# Reading a nanobody interface, substitution by substitution

The target is a DUF7344 domain-containing protein from Halobacteria.

Target sequence: MRETERASAVRTADVTPSLDRVFDLLSDRRRRYALYYLNDRGDGVATVGELTDHIAALESREDSTGGESASTGGPETESERKEGIRTELRHVHLPKLAEIGVVEHDQRSDTVRYWSQPSLEEWLEHAEHKEL

Starting nanobody, numbered sequentially along the chain: QLQLVESGGGLVQAGGSMRLSCAASGSSEGYIMGWHRQAPGKQRELVAAIRRDKTNYDDSVKGRFTISRDNTKNTVYLQMNSLKVEDTAVYYCARRGPGPGDGSEYWGQGTQVTVSS

All structures and binding changes described here are predictions from a computational model, not experimental observations.

## 1. What does Ile32Asp do in the binder's CDR1?

Prediction: Ile32Asp ranks worse than the starting design, which remains the template, meaning the best design so far.

The binder's Ile32 rests against Asp43 in a target loop. With aspartate there, the model cannot place the binder reliably. A likely reason is that a nonpolar contact gives way to a negative charge beside another negative charge.

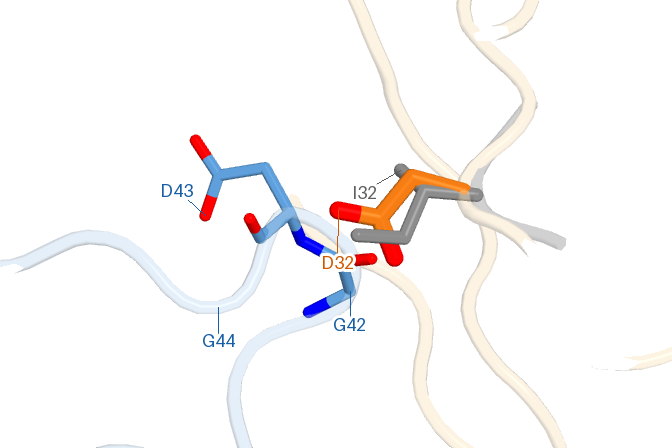
Ile32Asp overlaid on the template's pose, with the old side chain gray, the new one orange and target Gly42, Asp43 and Gly44 blue. Each close-up shows one of several predicted models, with close polar atoms joined by dashes; the description keeps to bonds found in a majority of the models.

## 2. How does Arg52Asn fare in CDR2?

Prediction: Computed binding is about unchanged with Arg52Asn, and the template stays.

The binder's Arg52 forms a salt bridge with Glu121 on a target helix, whereas asparagine only grazes that residue. Meanwhile, binder Asn56 gains a hydrogen bond to target Asp43. Either the gain offsets the loss, or the salt bridge brings little net benefit.

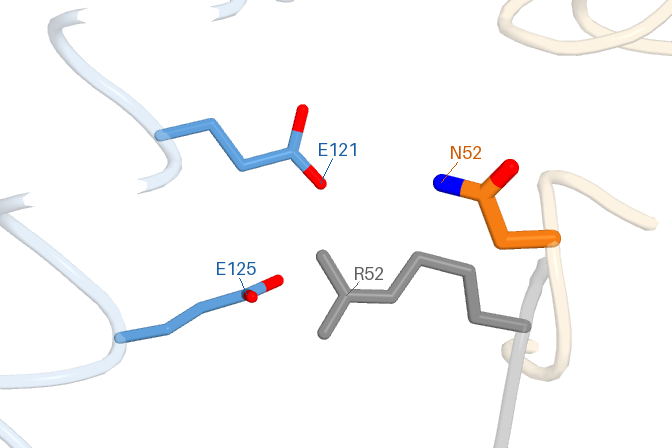
Arg52Asn with target Glu121 and Glu125.

## 3. What follows from Gly97Tyr in CDR3?

Prediction: Gly97Tyr ranks better and becomes part of the template.

The glycine brushes target Trp115, while the tyrosine makes similarly light contact with target Ala13 and Asp14. The binder also shifts: its Asn56 gains a hydrogen bond to target Asp43, and its Pro98 settles against target Ser116. The benefit may owe more to this repositioning than to the ring's own contacts.

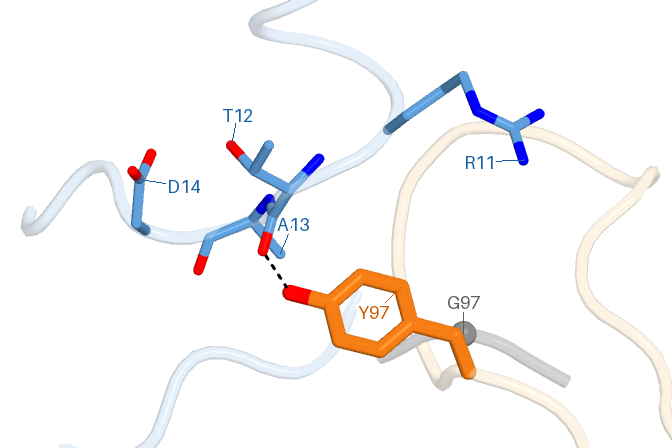
Gly97Tyr with target Arg11, Thr12, Ala13 and Asp14.

## 4. What about Gly99Tyr, further along CDR3?

Prediction: Gly99Tyr is strongly disfavored by the calculation and is not kept.

In the template, binder Gly99 only skims target Trp115. The candidate has no dependable docking arrangement, so there are no new contacts to inspect. Perhaps the loop, with its present neighbors, cannot accommodate a large ring in place of flexible glycine.

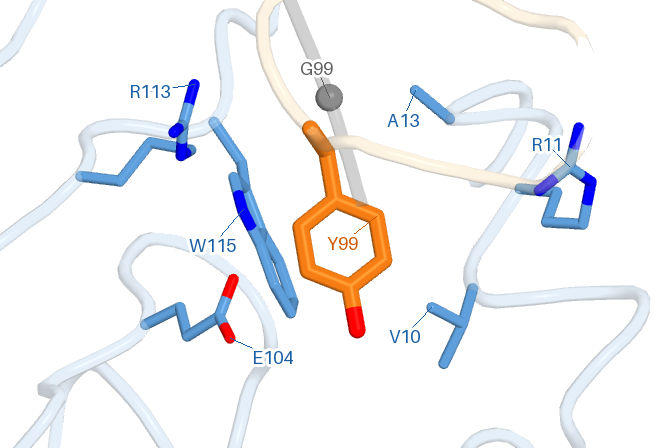
Gly99Tyr overlaid on the template's pose, with target residues including Arg11, Arg113 and Trp115.

## 5. How does Arg51Leu+Tyr97Ser+Pro98Asn+Gly99Trp compare?

Prediction: This combination ranks far worse, leaving the template as it is.

The binder's Arg51, in CDR2, hydrogen bonds to target Asn39 and Ser116 and forms a salt bridge with target Glu121. A leucine side chain can do neither job. The CDR3 substitutions also alter the stretch that meets target Trp115 and Ser116. No reliable complex emerges, and the blame cannot be assigned to any one substitution.

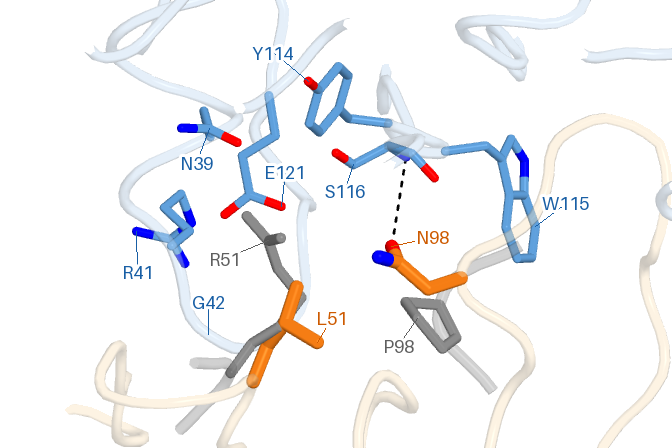
Arg51Leu and Pro98Asn with target residues including Asn39, Ser116 and Glu121.

## 6. What does Pro98Gln do by itself?

Prediction: Computed binding goes down sharply with Pro98Gln, so the template keeps its proline.

The binder's Pro98 lies against target Ser116, and their backbones share a hydrogen bond. With glutamine, the binder's placement becomes uncertain. Proline restricts backbone motion, and this version of CDR3 may depend on that stiffness.

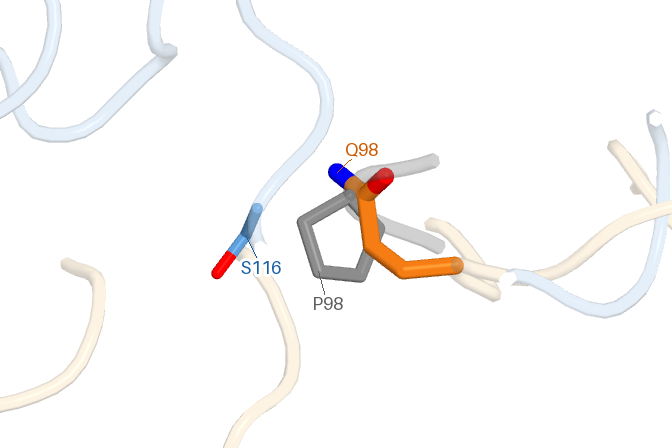
Pro98Gln overlaid on the template's pose, with target Ser116.

## 7. Where does Ile50Tyr+Asn56Lys+Pro98Gln+Pro100Ser rank?

Prediction: The candidate underperforms by a wide margin in silico and is set aside.

In the template's CDR2, Ile50 lightly touches target Gly42, while Asn56 lies against target Arg41 and hydrogen bonds to the backbone of target Gly42 and Asp43. In CDR3, Pro98 and Pro100 meet target Ser116 and Trp115, respectively. The model finds no convincing fit for the candidate. Lysine near a target arginine could be unfavorable, as could a looser CDR3, but these effects are not separated.

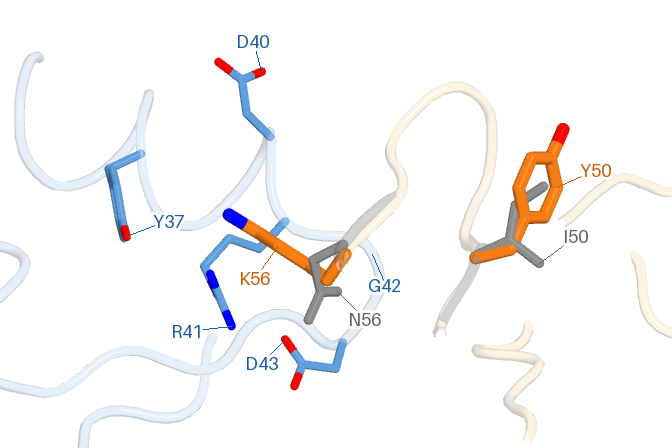
Asn56Lys and Ile50Tyr overlaid on the template's pose, with target Tyr37 and Asp40 through Asp43.

## 8. Where does Arg52Gly+Asn56Thr+Pro98Gln+Gly99Tyr rank?

Prediction: The candidate outperforms the template in silico, and all four substitutions are carried forward.

Binder Gly52 gives up the salt bridge to target Glu121. Binder Thr56 fits against target Arg41, Gly42 and Asp43, retaining the hydrogen bond to the Gly42 backbone. In CDR3, Gln98 preserves the backbone pairing with target Ser116, and Tyr99 lays its ring against target Ser116 and Pro118. The pose shifts, and binder Arg51 and Lys54 gain hydrogen bonds to the target backbone, the former at Arg41 and Gly42, the latter at Asn39.

Pro98Gln and Gly99Tyr each rank far worse alone, so their effects evidently depend on the surrounding sequence. The credit belongs to the combination.

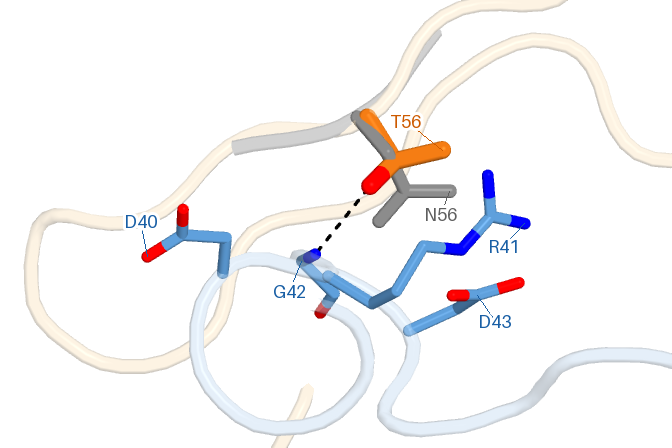
Asn56Thr with target Asp40, Arg41, Gly42 and Asp43.

## 9. What happens with Tyr97Gly in this setting?

Prediction: Computed binding goes up with Tyr97Gly, and this candidate becomes the template.

By now, binder Tyr97 makes only glancing contact with target Trp115. Glycine instead uses its backbone to hydrogen bond with Arg113 on a target strand. Binder Arg96 also stops pressing against that arginine, which may ease repulsion between positive charges. Tyrosine is favored in candidate 3 and glycine here, suggesting that the preference follows the pose and the neighboring residues.

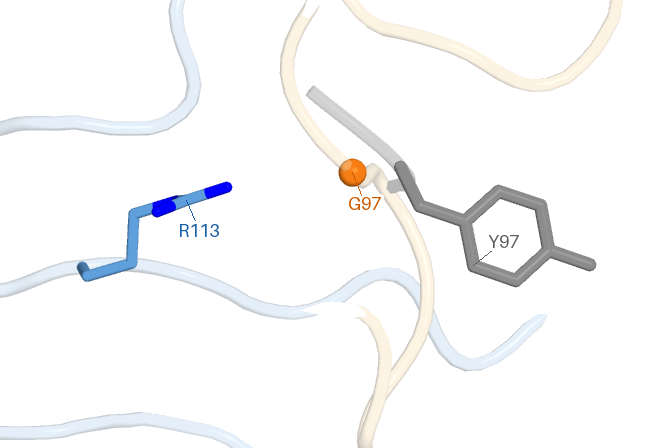
Tyr97Gly with target Arg113.

## 10. What happens with Gly52Arg in this setting?

Prediction: Gly52Arg ranks far worse, and glycine stays.

Binder Gly52 has no persistent target contact, while arginine restores the salt bridge to target Glu121. Binder Arg96 also gains contacts with target Arg113, Tyr114 and Trp115. However, binder Arg51 loses its packing against target Asn39 and its hydrogen bonds to the backbone of target Arg41 and Gly42.

That grip plausibly matters more than the added salt bridge. The starting design lacks those bonds, which could explain why replacing Arg52 makes little difference in candidate 2.

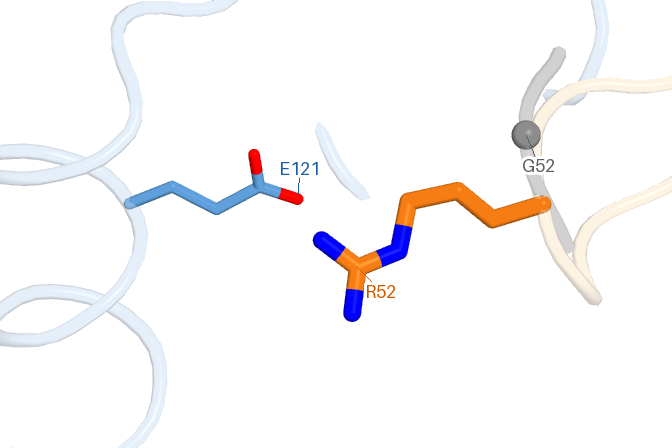
Gly52Arg with target Glu121.

## 11. How does CDR2 respond to Thr56Tyr?

Prediction: The calculation strongly disfavors Thr56Tyr, so the template is unchanged.

Binder Thr56 sits close against target Arg41, Gly42 and Asp43 and hydrogen bonds to the Gly42 backbone. With tyrosine, the model settles on no clear arrangement. Both residues carry a hydroxyl, but tyrosine holds it at the end of a long ring, probably too bulky for a site that accepts threonine or asparagine.

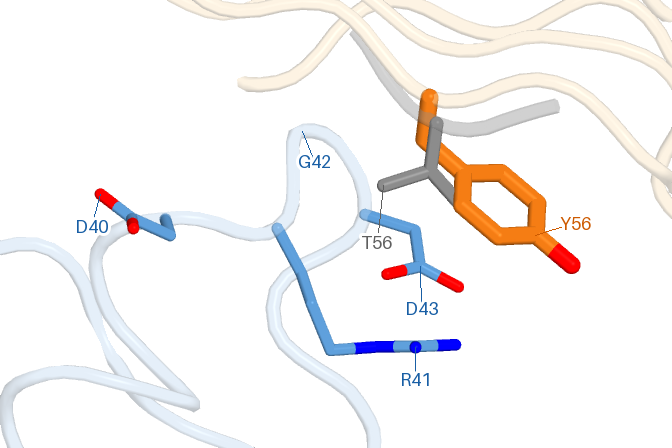
Thr56Tyr with target Asp40 through Asp43.

## 12. What does Arg51Leu do by itself?

Prediction: With Arg51Leu, computed binding drops steeply, and arginine is retained.

Binder Arg51 ties together separate parts of the target. It hydrogen bonds to target Asn39, Arg41, Gly42 and Ser116, leans on Tyr114 and pairs its charge with Glu121. The leucine candidate cannot be placed with any certainty, presumably because a shorter, nonpolar side chain cannot sustain this network.

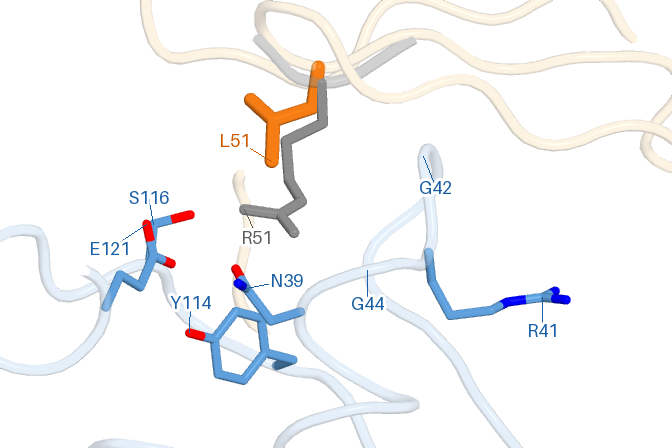
Arg51Leu overlaid on the template's pose, with target residues including Asn39, Tyr114, Ser116 and Glu121.

## 13. How does Ile32Arg fare in CDR1?

Prediction: Ile32Arg underperforms heavily in silico and is dropped.

Binder Ile32 contacts target Asp43, so a positive charge might seem a natural partner. Yet no trustworthy complex results. Arginine may be too long for the space, or may be repelled by nearby target Arg113. Since aspartate is also disfavored, the position appears to suit a moderately sized nonpolar residue better than either charge.

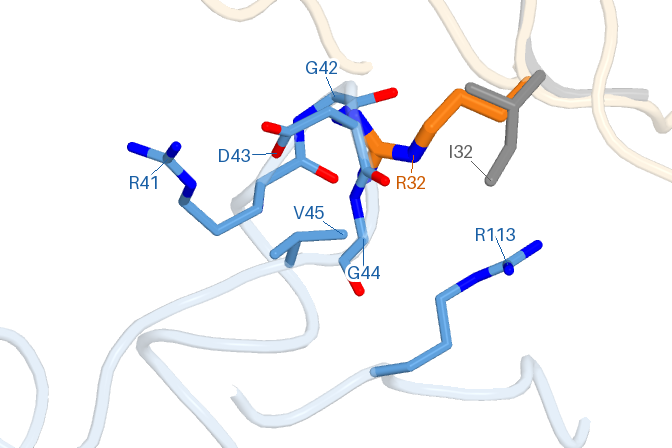
Ile32Arg overlaid on the template's pose, with target Arg41 through Val45 and Arg113.

## 14. What comes of Ile50Met+Lys54Tyr+Thr56Tyr+Gln98Trp?

Prediction: This set ranks far worse than the template, and none of it is kept.

Binder Ile50 has little target contact, but Lys54 forms a salt bridge with target Glu125, Thr56 hugs the loop around target Gly42, and Gln98 hydrogen bonds to target Ser116. Those three polar residues all become large aromatics, and the binding geometry is left unresolved. Thr56Tyr is strongly disfavored alone and could be enough, though the others may contribute.

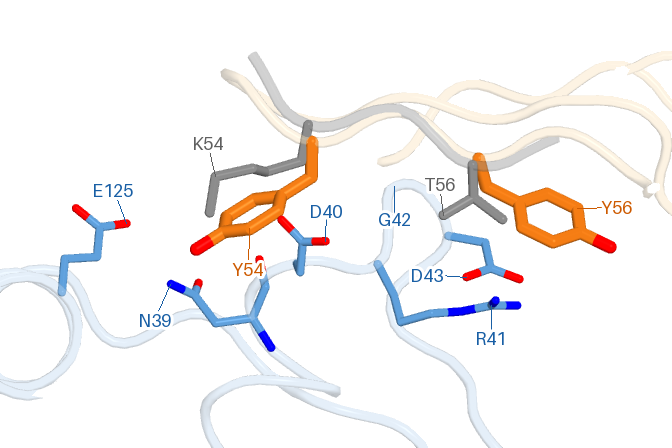
Lys54Tyr and Thr56Tyr overlaid on the template's pose, with target Asn39 through Asp43 and Glu125.

## 15. What is the effect of Ala49His in CDR2?

Prediction: Computed binding goes down a long way with Ala49His, and alanine remains.

The small methyl group of binder Ala49 sits against target Asp43. Histidine yields no well-defined complex. The simplest inference is crowding, with the ring taking up room that the target loop needs.

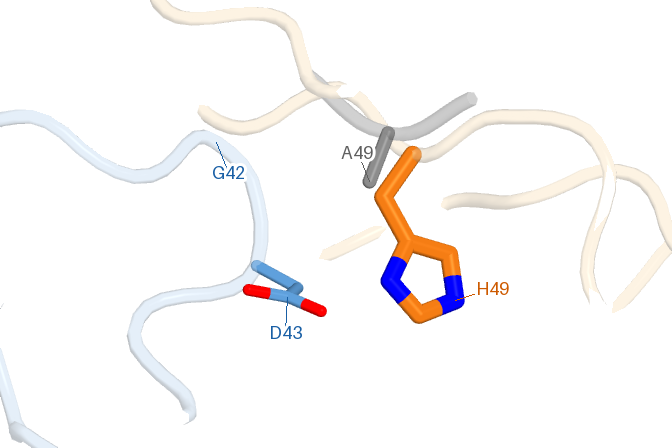
Ala49His with target Gly42 and Asp43.

## 16. How does Lys54Asp+Tyr99Ser+Gly101Leu+Asp102Ser compare?

Prediction: The combination is heavily disfavored by the calculation, and the template stands.

Lys54Asp puts a negative charge near target Asp40 and Glu125, while Tyr99Ser removes the ring that covers target Ser116 and Pro118. Binder Gly101 and Asp102 have little or no target contact, though they could influence the shape of CDR3. The model offers no reliable placement. Repulsion and lost packing are both plausible causes, but neither is isolated.

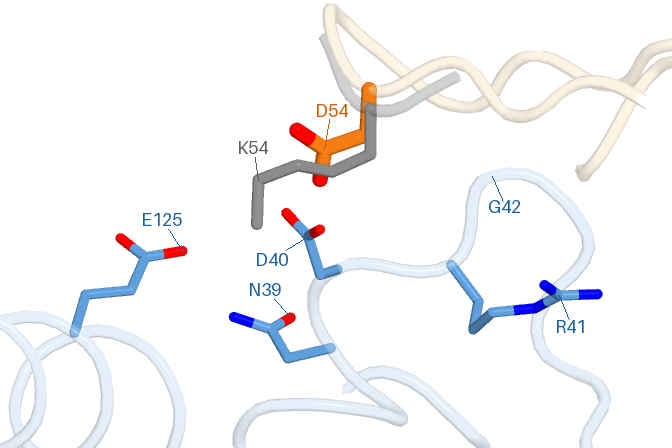
Lys54Asp overlaid on the template's pose, with target Asn39 through Gly42 and Glu125.

## 17. What does Lys54Tyr do by itself?

Prediction: Lys54Tyr ranks far worse, so lysine stays in the template.

Binder Lys54 hydrogen bonds to the backbone of target Asn39, lies along target Asp40 and forms a salt bridge with target Glu125. With tyrosine, the docking is uncertain. This acidic patch seems to favor a flexible, positive side chain over a rigid, neutral ring.

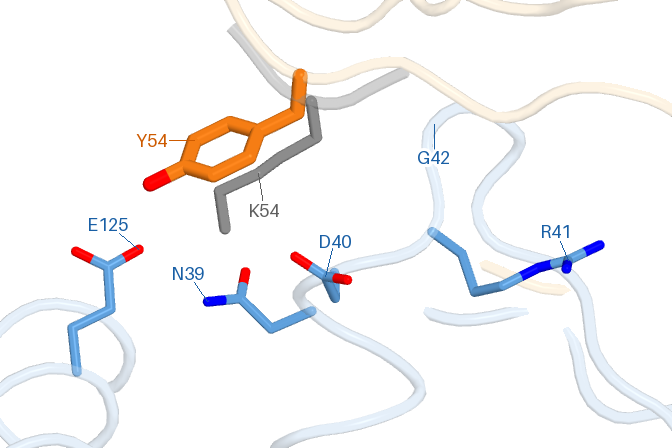
Lys54Tyr overlaid on the template's pose, with target residues including Asn39, Asp40 and Glu125.

## What does this target want from a binder?

The best design overall is candidate 9: QLQLVESGGGLVQAGGSMRLSCAASGSSEGYIMGWHRQAPGKQRELVAAIRGDKTTYDDSVKGRFTISRDNTKNTVYLQMNSLKVEDTAVYYCARRGQYPGDGSEYWGQGTQVTVSS

It differs from the start by Arg52Gly+Asn56Thr+Pro98Gln+Gly99Tyr, with position 97 back at glycine. It ranks far better than the starting design, and its interface is predicted with confidence.

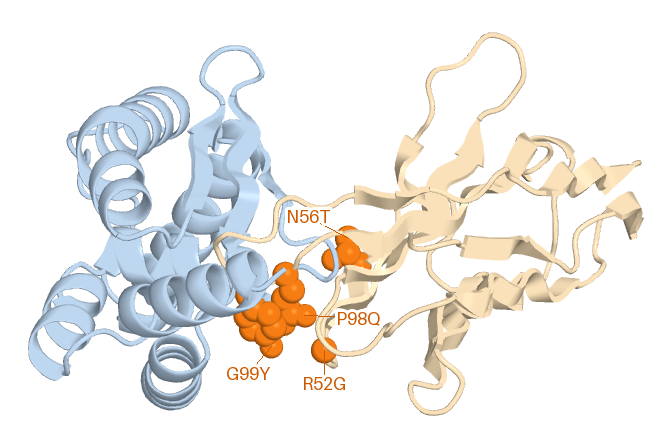
The whole final complex, with the target pale blue, the binder pale orange and side chains that differ from the start shown as orange spheres.

The predictions favor a close, polar grip on the target from Asn39 to Asp43, carried mainly by CDR2. Binder Arg51 and Lys54 supply long, positive side chains that combine hydrogen bonding with salt bridges to target Glu121 and Glu125, respectively. Around target Asp43, the preferred binder residues are nonpolar Ile32, small Ala49 and compact, polar Thr56, with framework Leu46 adding contact. Glycine is favored over arginine at binder position 52, probably because it lets Arg51 seat fully.

In CDR3, the predictions favor a set of residues that work in context. Binder Arg96 bonds to the backbone of target Asp43, Gly97 offers its backbone to target Arg113, and polar Gln98 pairs with target Ser116. Rings provide the packing, with binder Tyr99 against target Ser116 and Pro118, and binder Pro100 against target Val15 and Trp115.

On the binder, the calculation argues against charge at position 32, bulky rings at 49 or 56, and uncharged replacements such as leucine at 51 or tyrosine at 54. It also cautions against adding a salt bridge at the expense of Arg51's network, and against judging a CDR3 substitution apart from the sequence around it.